# A minibinder against ribosomal RNA large subunit methyltransferase H

Target, from an unclassified Anderseniella: MKLTIAAIGRMKAGPMAELVDTYAQRTRQVGRQAGISALNVVDFAESRKTSASARAAEEAALLIDAAPSGAVLIVLDERGKSFNTAEFAGIIKKELESGTQDLVFAVGGPDGHAPEIRKNARYMVSFGHMTWPHMLARVLLAEQIYRVVTILVNHPYHRD

Starting binder, 63 residues: SDAEVQREFLSILDLAENGRVDEAQRLAQAFLDRYGNNRENEQYARAAHVLFPLVPLYVKSAQ

Computed backbone of the complex, before any changes:
């Protein structure tokens, strides 16, 4: 199964970008044992439209188009179900067992997600009750994916 | 409140990004001491453990 983080907002070079890349590389290295062949990170520029709803709609089209035919879409949204690490691992394990070829994580921009992307989501996920800035949400997601993959292969990274 | 904890968290990263790395490191350690093992605030604790190690790395990338 190939994993993709599709995110709105280009992350400039620096410590956050390096950390995302580190987790993506670690996920590729460890994930082969779990049947995870890749973790790709793709970003898109924020929309330049003048209204929040128009920006979110344009960005939703980009995120939906990043998902190959037959991909399962997971949307990060503060209105989504709050998942702990074990519940998040359960989602990824279920998709592996179902024979899903592509699993795409959509991270919205500062205006959040348009309704259209929510209709395409198989899962809606949040990191608790707080709203993370969209750049931080991407970093935290990359770490969570790595942590889940380490659980699937019994790597000592994750501890209770 | 959750909003207050989030503002504290984000202000630490903002200090680091604006070159006030020593202050950001002290505040990051205080945040971890207060929230780092708090099971009721696990999301903030995990975010802090992931992101606050970046604070010293901003010293040379701040422009």
């Amino acid at each position: 199964m190939k994993l993709t983080i599709a995110a709105i907002g280009r992350m400039k070079a620096g410590p956050m970008a390096e950390l995302v890349d580190t987790y993506a590389q670690r996920t590729r290295q460890v994930g082969r044992q779990a049947g995870i062949s890749a973790l790709n990170v793709v970003d898109f520029a924020e929309s330049r439209k003048t209204s929040a709803s128009a920006r979110a709609a344009e960005e939703a089209a980009l995120l939906i188009d990043a998902a190959p035919s037959g991909a399962v879409l997971i949307v990060l949204d503060e209105r989504g179900k709050s998942f702990n690490t074990a519940e998040f691992a359960g989602i990824i394990k279920k998709e592996l067992e179902s024979g899903t070829q592509d699993l795409v994580f959509a991270v919205g921009g500062p205006d959040g997600h348009a309704p259209e992307i929510r209709k395409n989501a198989r899962y809606m996920v949040s990191f608790g009750h707080m709203t993370w800035p969209h750049m931080l949400a991407r970093v935290l997601l990359a770490e969570q994916i790595y942590r889940v993959v380490t659980i699937l292969v019994n790597h000592p990274y994750h501890r209770d | 409140s959750d909003a207050e904890v989030q503002r504290e968290f984000l202000s630490i990263l903002d200090l680091a990004e604006n070159g006030r790395v020593d202050e950001a490191q002290r505040l990051a350690q205080a945040f971890l001491d207060r929230y780092g093992n708090n099971r009721e605030n696990e999301q903030y604790a995990r975010a802090a453990h992931v992101l606050f190690p970046l604070v010293p790395l901003y010293v040379k990338s701040a422009q």

The site combines a target loop, Phe127 to Pro133, with a largely hydrophobic helical surface that includes Leu136, Val139 and Leu140. The target's Pro15, Met16 and Leu19 lie toward one end, and its polar Thr85 and Arg147 toward the other. Binder helix 3 runs across this surface, while helix 1 meets the loop and Leu136.

All structures and binding effects here are computed, and none is measured. Each variant is made from, and compared with, the best design so far, called the template.

## Helix 3 and the flanking helix 1

His49Arg, in helix 3, gives a better predicted binder and becomes the template. The histidine has no lasting partner, whereas the arginine lies against the target's Arg147, and binder Arg46 gives up its contacts with Arg147 and Thr85. Arginines can stack despite their like charges, which may help here, as may new contacts from binder Asp2, Phe9 and Glu42.

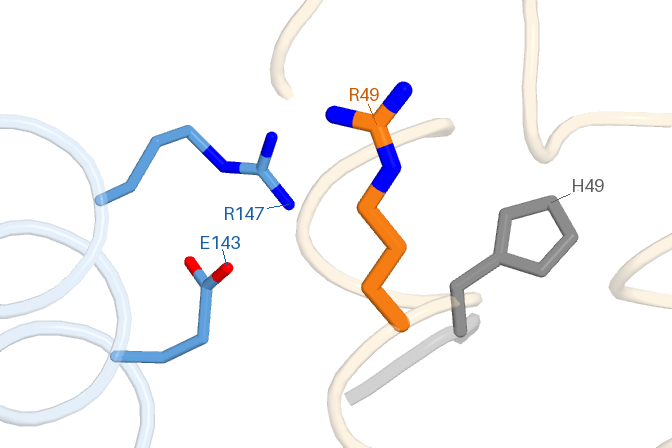
His49Arg beside target Glu143 and Arg147, with the old side chain gray, the new one orange and target residues blue. Throughout, dashed lines are the polar contacts of just the one model drawn; the text goes by what most predictions agree on, which may be fewer bonds.

Combining Leu13Ala in helix 1 with Leu54Gln in helix 3 makes a poorer predicted binder. Position 13 only grazes the target either way, but Leu54 covers the target's Pro15, Met16 and Leu19, and glutamine holds none of them. The pose also shifts. Losing that hydrophobic cover is the likelier cause, though the two edits are not separated.

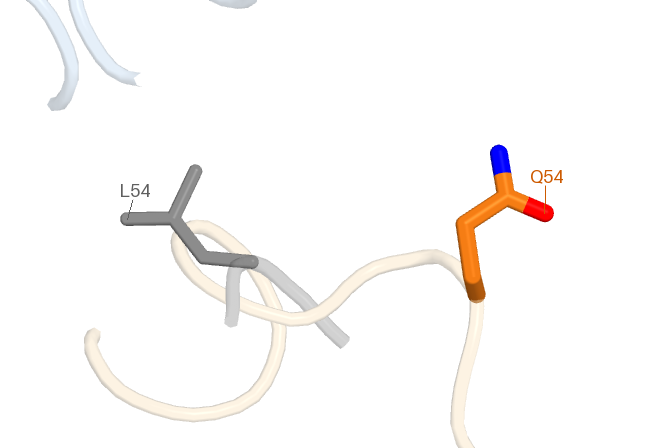
Leu54Gln, with the old binder laid onto the new pose and no target residue near enough to draw.

With Asp2Thr and Leu13Glu, both in helix 1, the variant is a far poorer predicted binder. Position 2 still rests on target Met130 and position 13 still brushes target Met16, so the contacts explain little. A carboxylate near a hydrophobic surface may be costly, but either edit could be responsible.

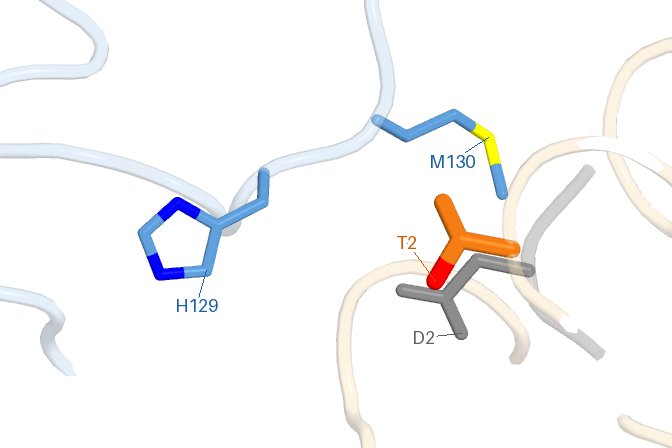
Asp2Thr beside target His129 and Met130.

Arg34Lys in helix 2 and Ser61Tyr near the end of helix 3 yield a better predicted binder, and both are kept. Neither side chain at 34 engages the target. Ser61 touches only target Pro15, while the tyrosine also reaches target Gly14 and hydrogen-bonds to target Glu18. That extra reach makes it the more plausible contributor.

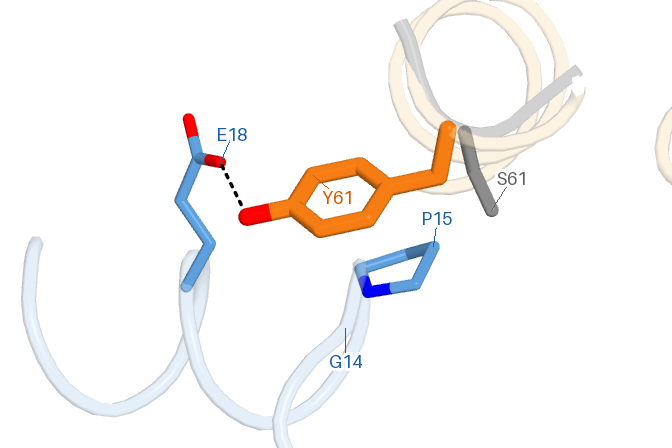
Ser61Tyr beside target Gly14, Pro15 and Glu18.

The Pro53Ala variant is a better predicted binder and takes over as template. The proline makes no steady contact, but alanine settles against target Leu19. Alanine also restores a backbone NH within helix 3, so local helix geometry may contribute.

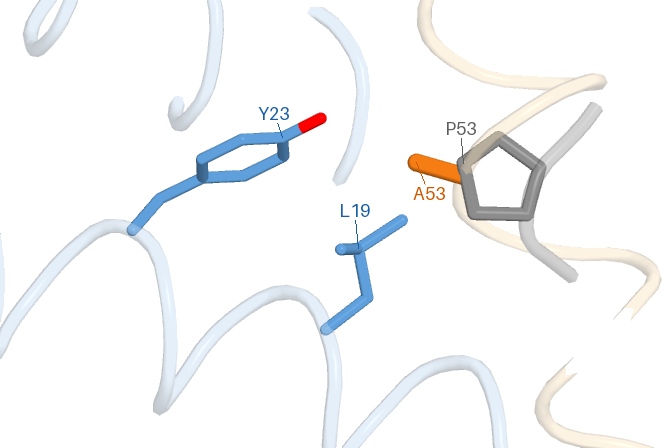
Pro53Ala beside target Leu19 and Tyr23.

## The polar edge and the surface around Trp132

Glu42Thr, early in helix 3, produces a poorer predicted binder. The glutamate lies against target Asn84 and Thr85, hydrogen-bonding to both the backbone and the side chain of Thr85. Threonine appears too short to do this and merely skims Asn84. Binder Arg49 also loses its contact with Arg147 and a salt bridge it makes to target Glu143 in this template.

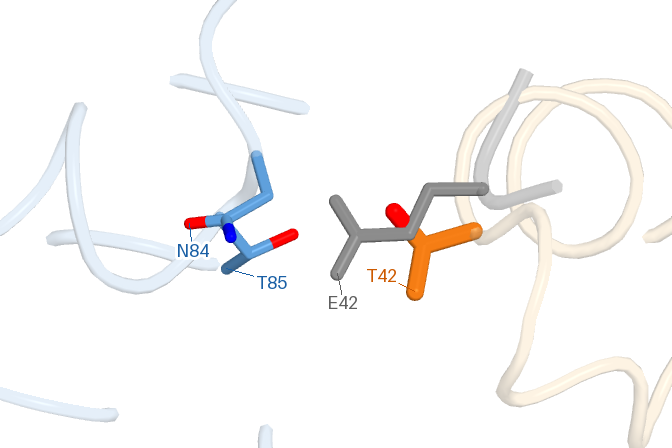
Glu42Thr beside target Asn84 and Thr85.

Phe9Trp in helix 1, paired with Ala53Leu, results in a poorer predicted binder. Tryptophan meets the same target residues as phenylalanine, Trp132 and Leu136, while leucine keeps target Leu19 and adds target Tyr23. Binder Arg46 loses Leu140, however, and Arg49 loses Glu143 and Arg147. Extra bulk at either edited position may disturb the seating of helix 3.

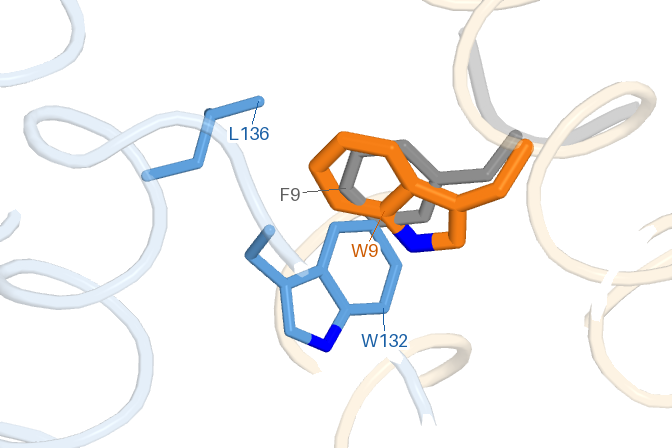
Phe9Trp beside target Trp132 and Leu136.

Ala47Lys and Pro56Glu, both in helix 3, make a better predicted binder and are carried forward. Ala47 touches only target Trp132. The lysine extends along Met130 as well and donates a hydrogen bond to the Thr131 backbone, using both its aliphatic stem and its amine. Binder Asp2 and Gln6 gain hydrogen bonds to the same loop, although the Arg49 salt bridge goes. Position 56 has no steady contact before or after, but removing a helical proline could share the credit.

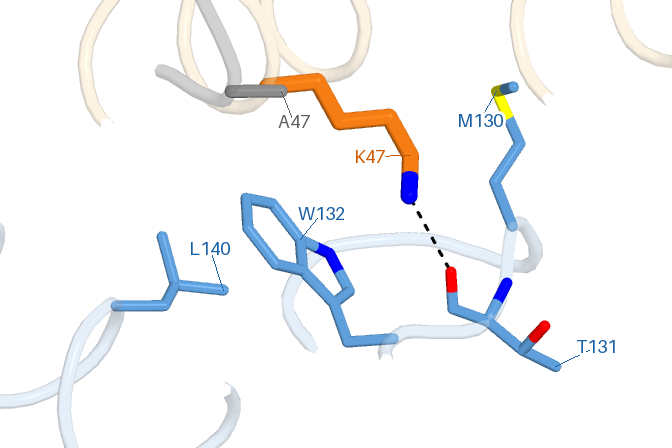
Ala47Lys among target Met130, Thr131, Trp132 and Leu140.

## The two ends of helix 3

Tyr61Arg leaves the design a poorer predicted binder. Arginine stays against target Gly14 and Pro15 and forms a salt bridge with target Glu18, replacing the tyrosine's packing and hydrogen bond there. Helix 1 also trades hydrogen bonds to the loop for packing contacts. A ring seems to suit this spot better than a complementary charge.

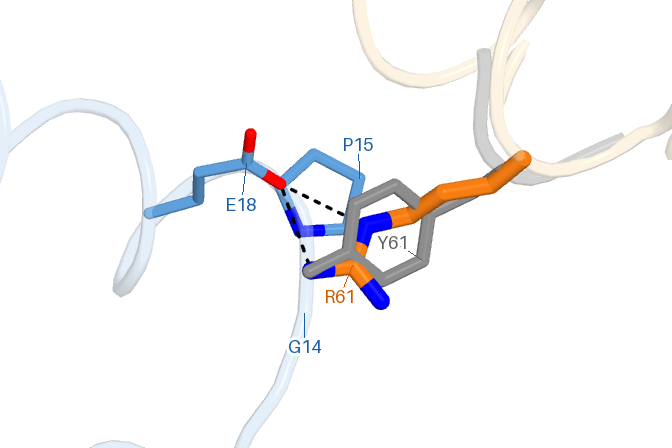
Tyr61Arg beside target Gly14, Pro15 and Glu18.

At the helix's other end, Glu42Arg gives a poorer predicted binder. The arginine pairs with target Asp160 and abandons Asn84 and Thr85, while binder Arg39 stops resting against Asp160. The new salt bridge apparently does not repay the lost hydrogen bonds.

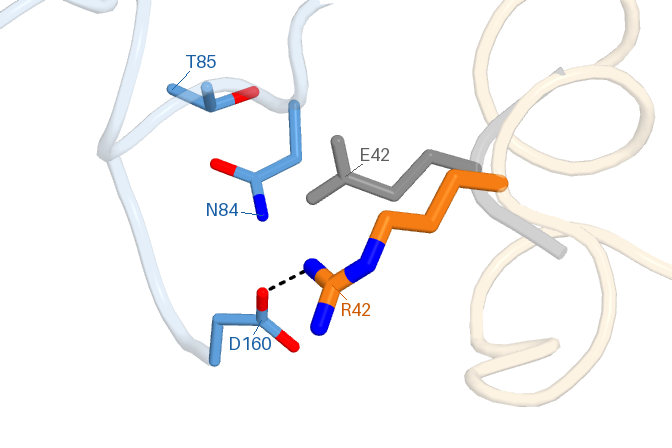
Glu42Arg with target Asn84, Thr85 and Asp160.

The variant carrying Leu57Ile and Tyr61Arg is a poorer predicted binder. Isoleucine keeps the leucine's contacts with target Pro15, Glu18 and Leu19, and Arg61 again pairs with that glutamate. Tyr61Arg is unfavorable alone, so the result says little against isoleucine.

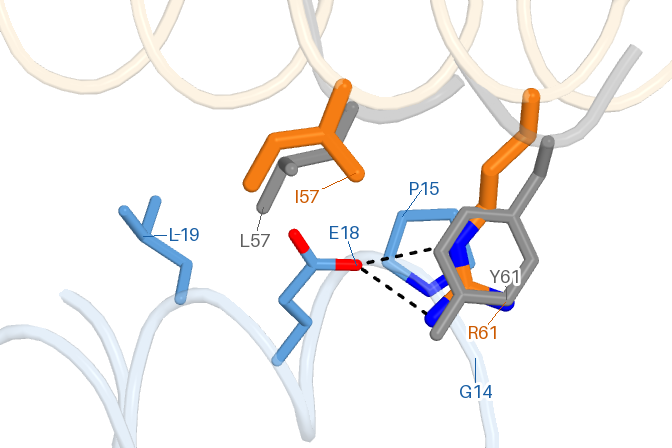
Leu57Ile and Tyr61Arg beside target Gly14, Pro15, Glu18 and Leu19.

Glu42Lys makes a far poorer predicted binder. Lysine loses the hydrogen bonds to target Thr85 and finds no replacement partner. Binder Arg39 also lets go of target Asp160, and Arg46 of the target's Phe83 backbone. Taken together, the three replacements suggest that position 42 needs a hydrogen-bond acceptor with enough reach.

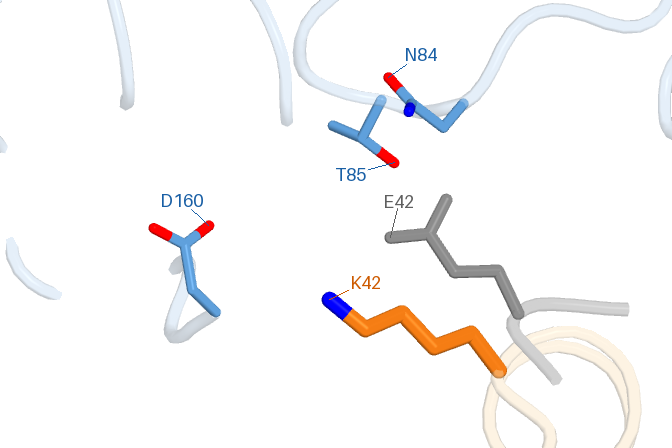
Glu42Lys with target Asn84, Thr85 and Asp160.

## The middle of helix 3

With Ala53Ser, predicted binding is about the same, and the template keeps alanine. Serine touches target Leu19 just as alanine does, so small size may matter more here than polarity.

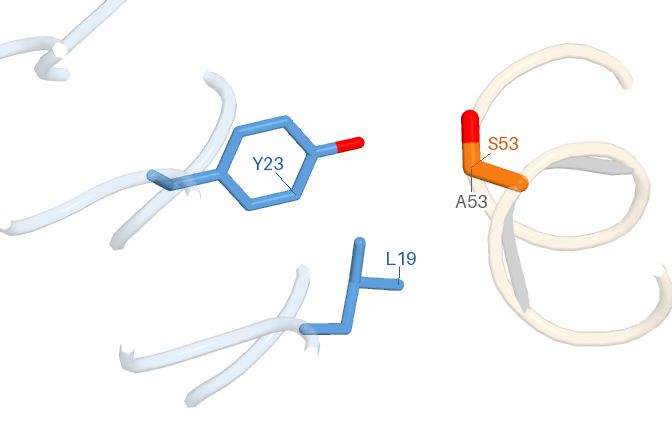
Ala53Ser beside target Leu19 and Tyr23.

Tyr44Ile together with Val50Trp yields a far poorer predicted binder. Position 44 keeps its contact with target Met130. Val50 sits among target Trp132, Leu140 and Glu143, whereas tryptophan keeps only Leu140 of these and spreads to the target's Leu19, Leu136 and Val139. Hydrogen bonds from binder Asp2, Gln6 and Arg39 disappear. The large ring may wedge the surfaces apart, though its effect is not isolated.

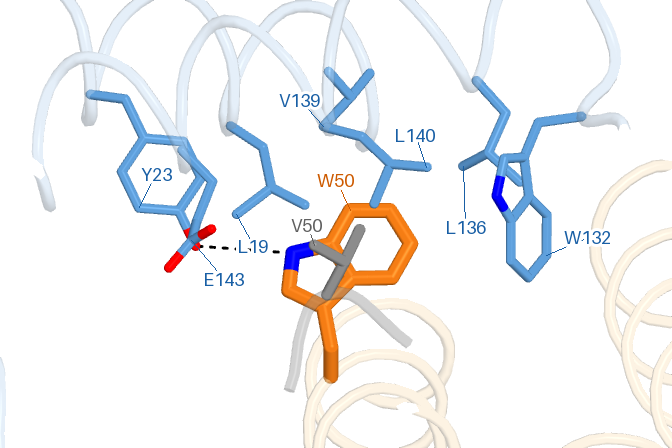
Val50Trp among target Leu19, Tyr23, Trp132, Leu136, Val139, Leu140 and Glu143.

## The rim of the interface

Tyr58Phe, late in helix 3, gives a comparable predicted binder and is not adopted. Either ring rests on target Pro15, so the hydroxyl seems dispensable.

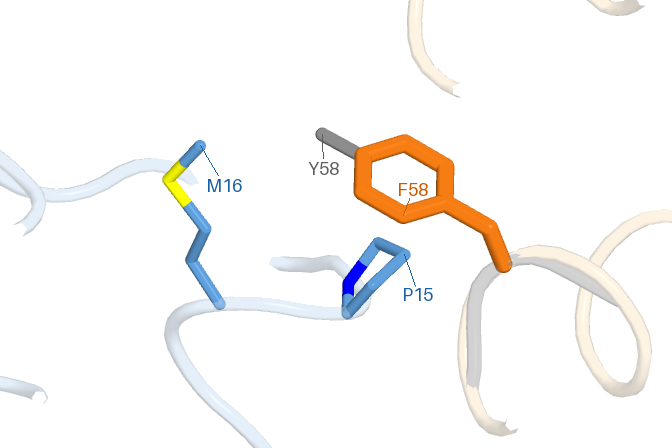
Tyr58Phe beside target Pro15 and Met16.

Arg39Leu, in the loop before helix 3, leaves predicted binding essentially unchanged, and arginine stays. Leucine gives up both the packing against target Asp160 and the hydrogen bond to its backbone. Asp160 ends the target chain, and contacts with it seem to be worth little.

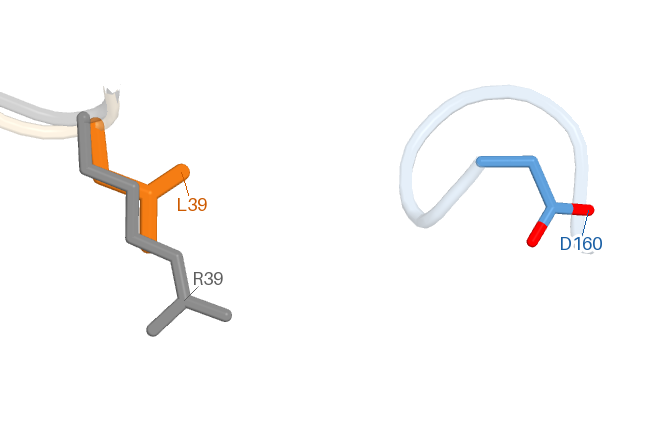
Arg39Leu beside target Asp160.

Tyr44Met with Leu57Ala is a poorer predicted binder. Methionine only grazes target Met130, where the tyrosine makes firm contact. Ala57 retains target Pro15 but falls short of target Glu18 and Leu19, and binder Leu54 slips off that proline. Both edits thin the packing, so either may contribute.

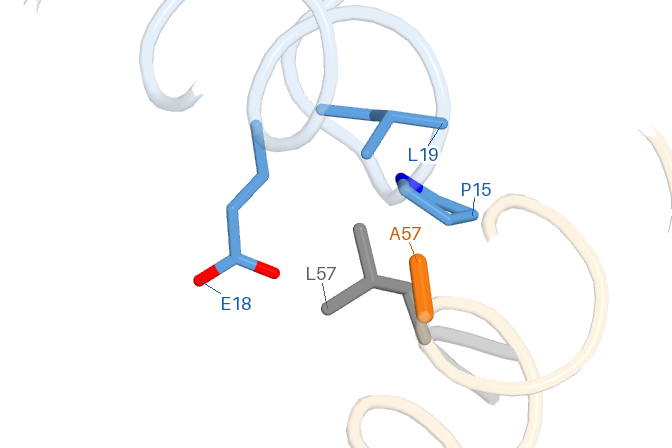
Leu57Ala beside target Pro15, Glu18 and Leu19.

Tyr61Ala produces a far poorer predicted binder. The edit removes the ring that covers target Gly14, Pro15 and Glu18, along with its hydrogen bond. The variant cannot be placed reliably on the target, so its contacts cannot be read, but as a single edit it supports an important role for the tyrosine in this template.

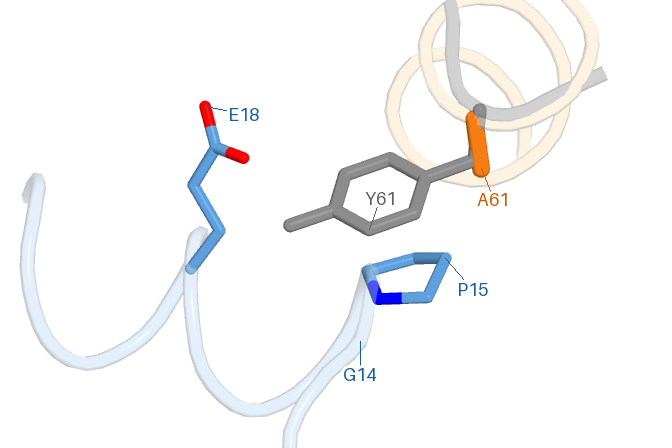
Tyr61Ala, laid onto the earlier design's pose, beside target Gly14, Pro15 and Glu18.

## The whole interface

The best design is the template established by Ala47Lys and Pro56Glu, which also carries Arg34Lys, His49Arg, Pro53Ala and Ser61Tyr. It is a far better predicted binder than the start, and its interface is modelled with confidence.

Final sequence: SDAEVQREFLSILDLAENGRVDEAQRLAQAFLDKYGNNRENEQYARKARVLFALVELYVKYAQ

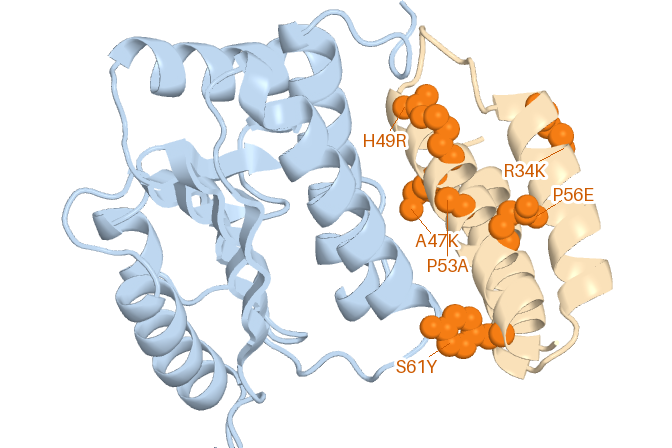
The final complex, with the target pale blue, the binder pale orange and side chains that differ from the start as orange spheres.

The predictions favor a helix 3 secured at both ends. At one end, binder Glu42 hydrogen-bonds to target Thr85. At the other, binder Tyr61 covers target Gly14 and Pro15 and hydrogen-bonds to target Glu18. Single edits also support arginine at 49 and a small residue, alanine or serine, at 53.

Paired edits suggest, less firmly, a compact hydrophobic residue at binder position 50, leucine-sized ones at 54 and 57, and lysine at 47 reaching the target loop. Binder Gln6, Gln43 and Arg46 also hydrogen-bond to that loop, though they are never varied. Position 58 accepts tyrosine or phenylalanine, and position 39 tolerates leucine.

The predictions disfavor threonine or a positive charge at 42, arginine or alanine at 61, and proline at 53. With the caution due to paired edits, they also argue against large side chains at 50 and 53, a polar one at 54 and an acidic one at 13.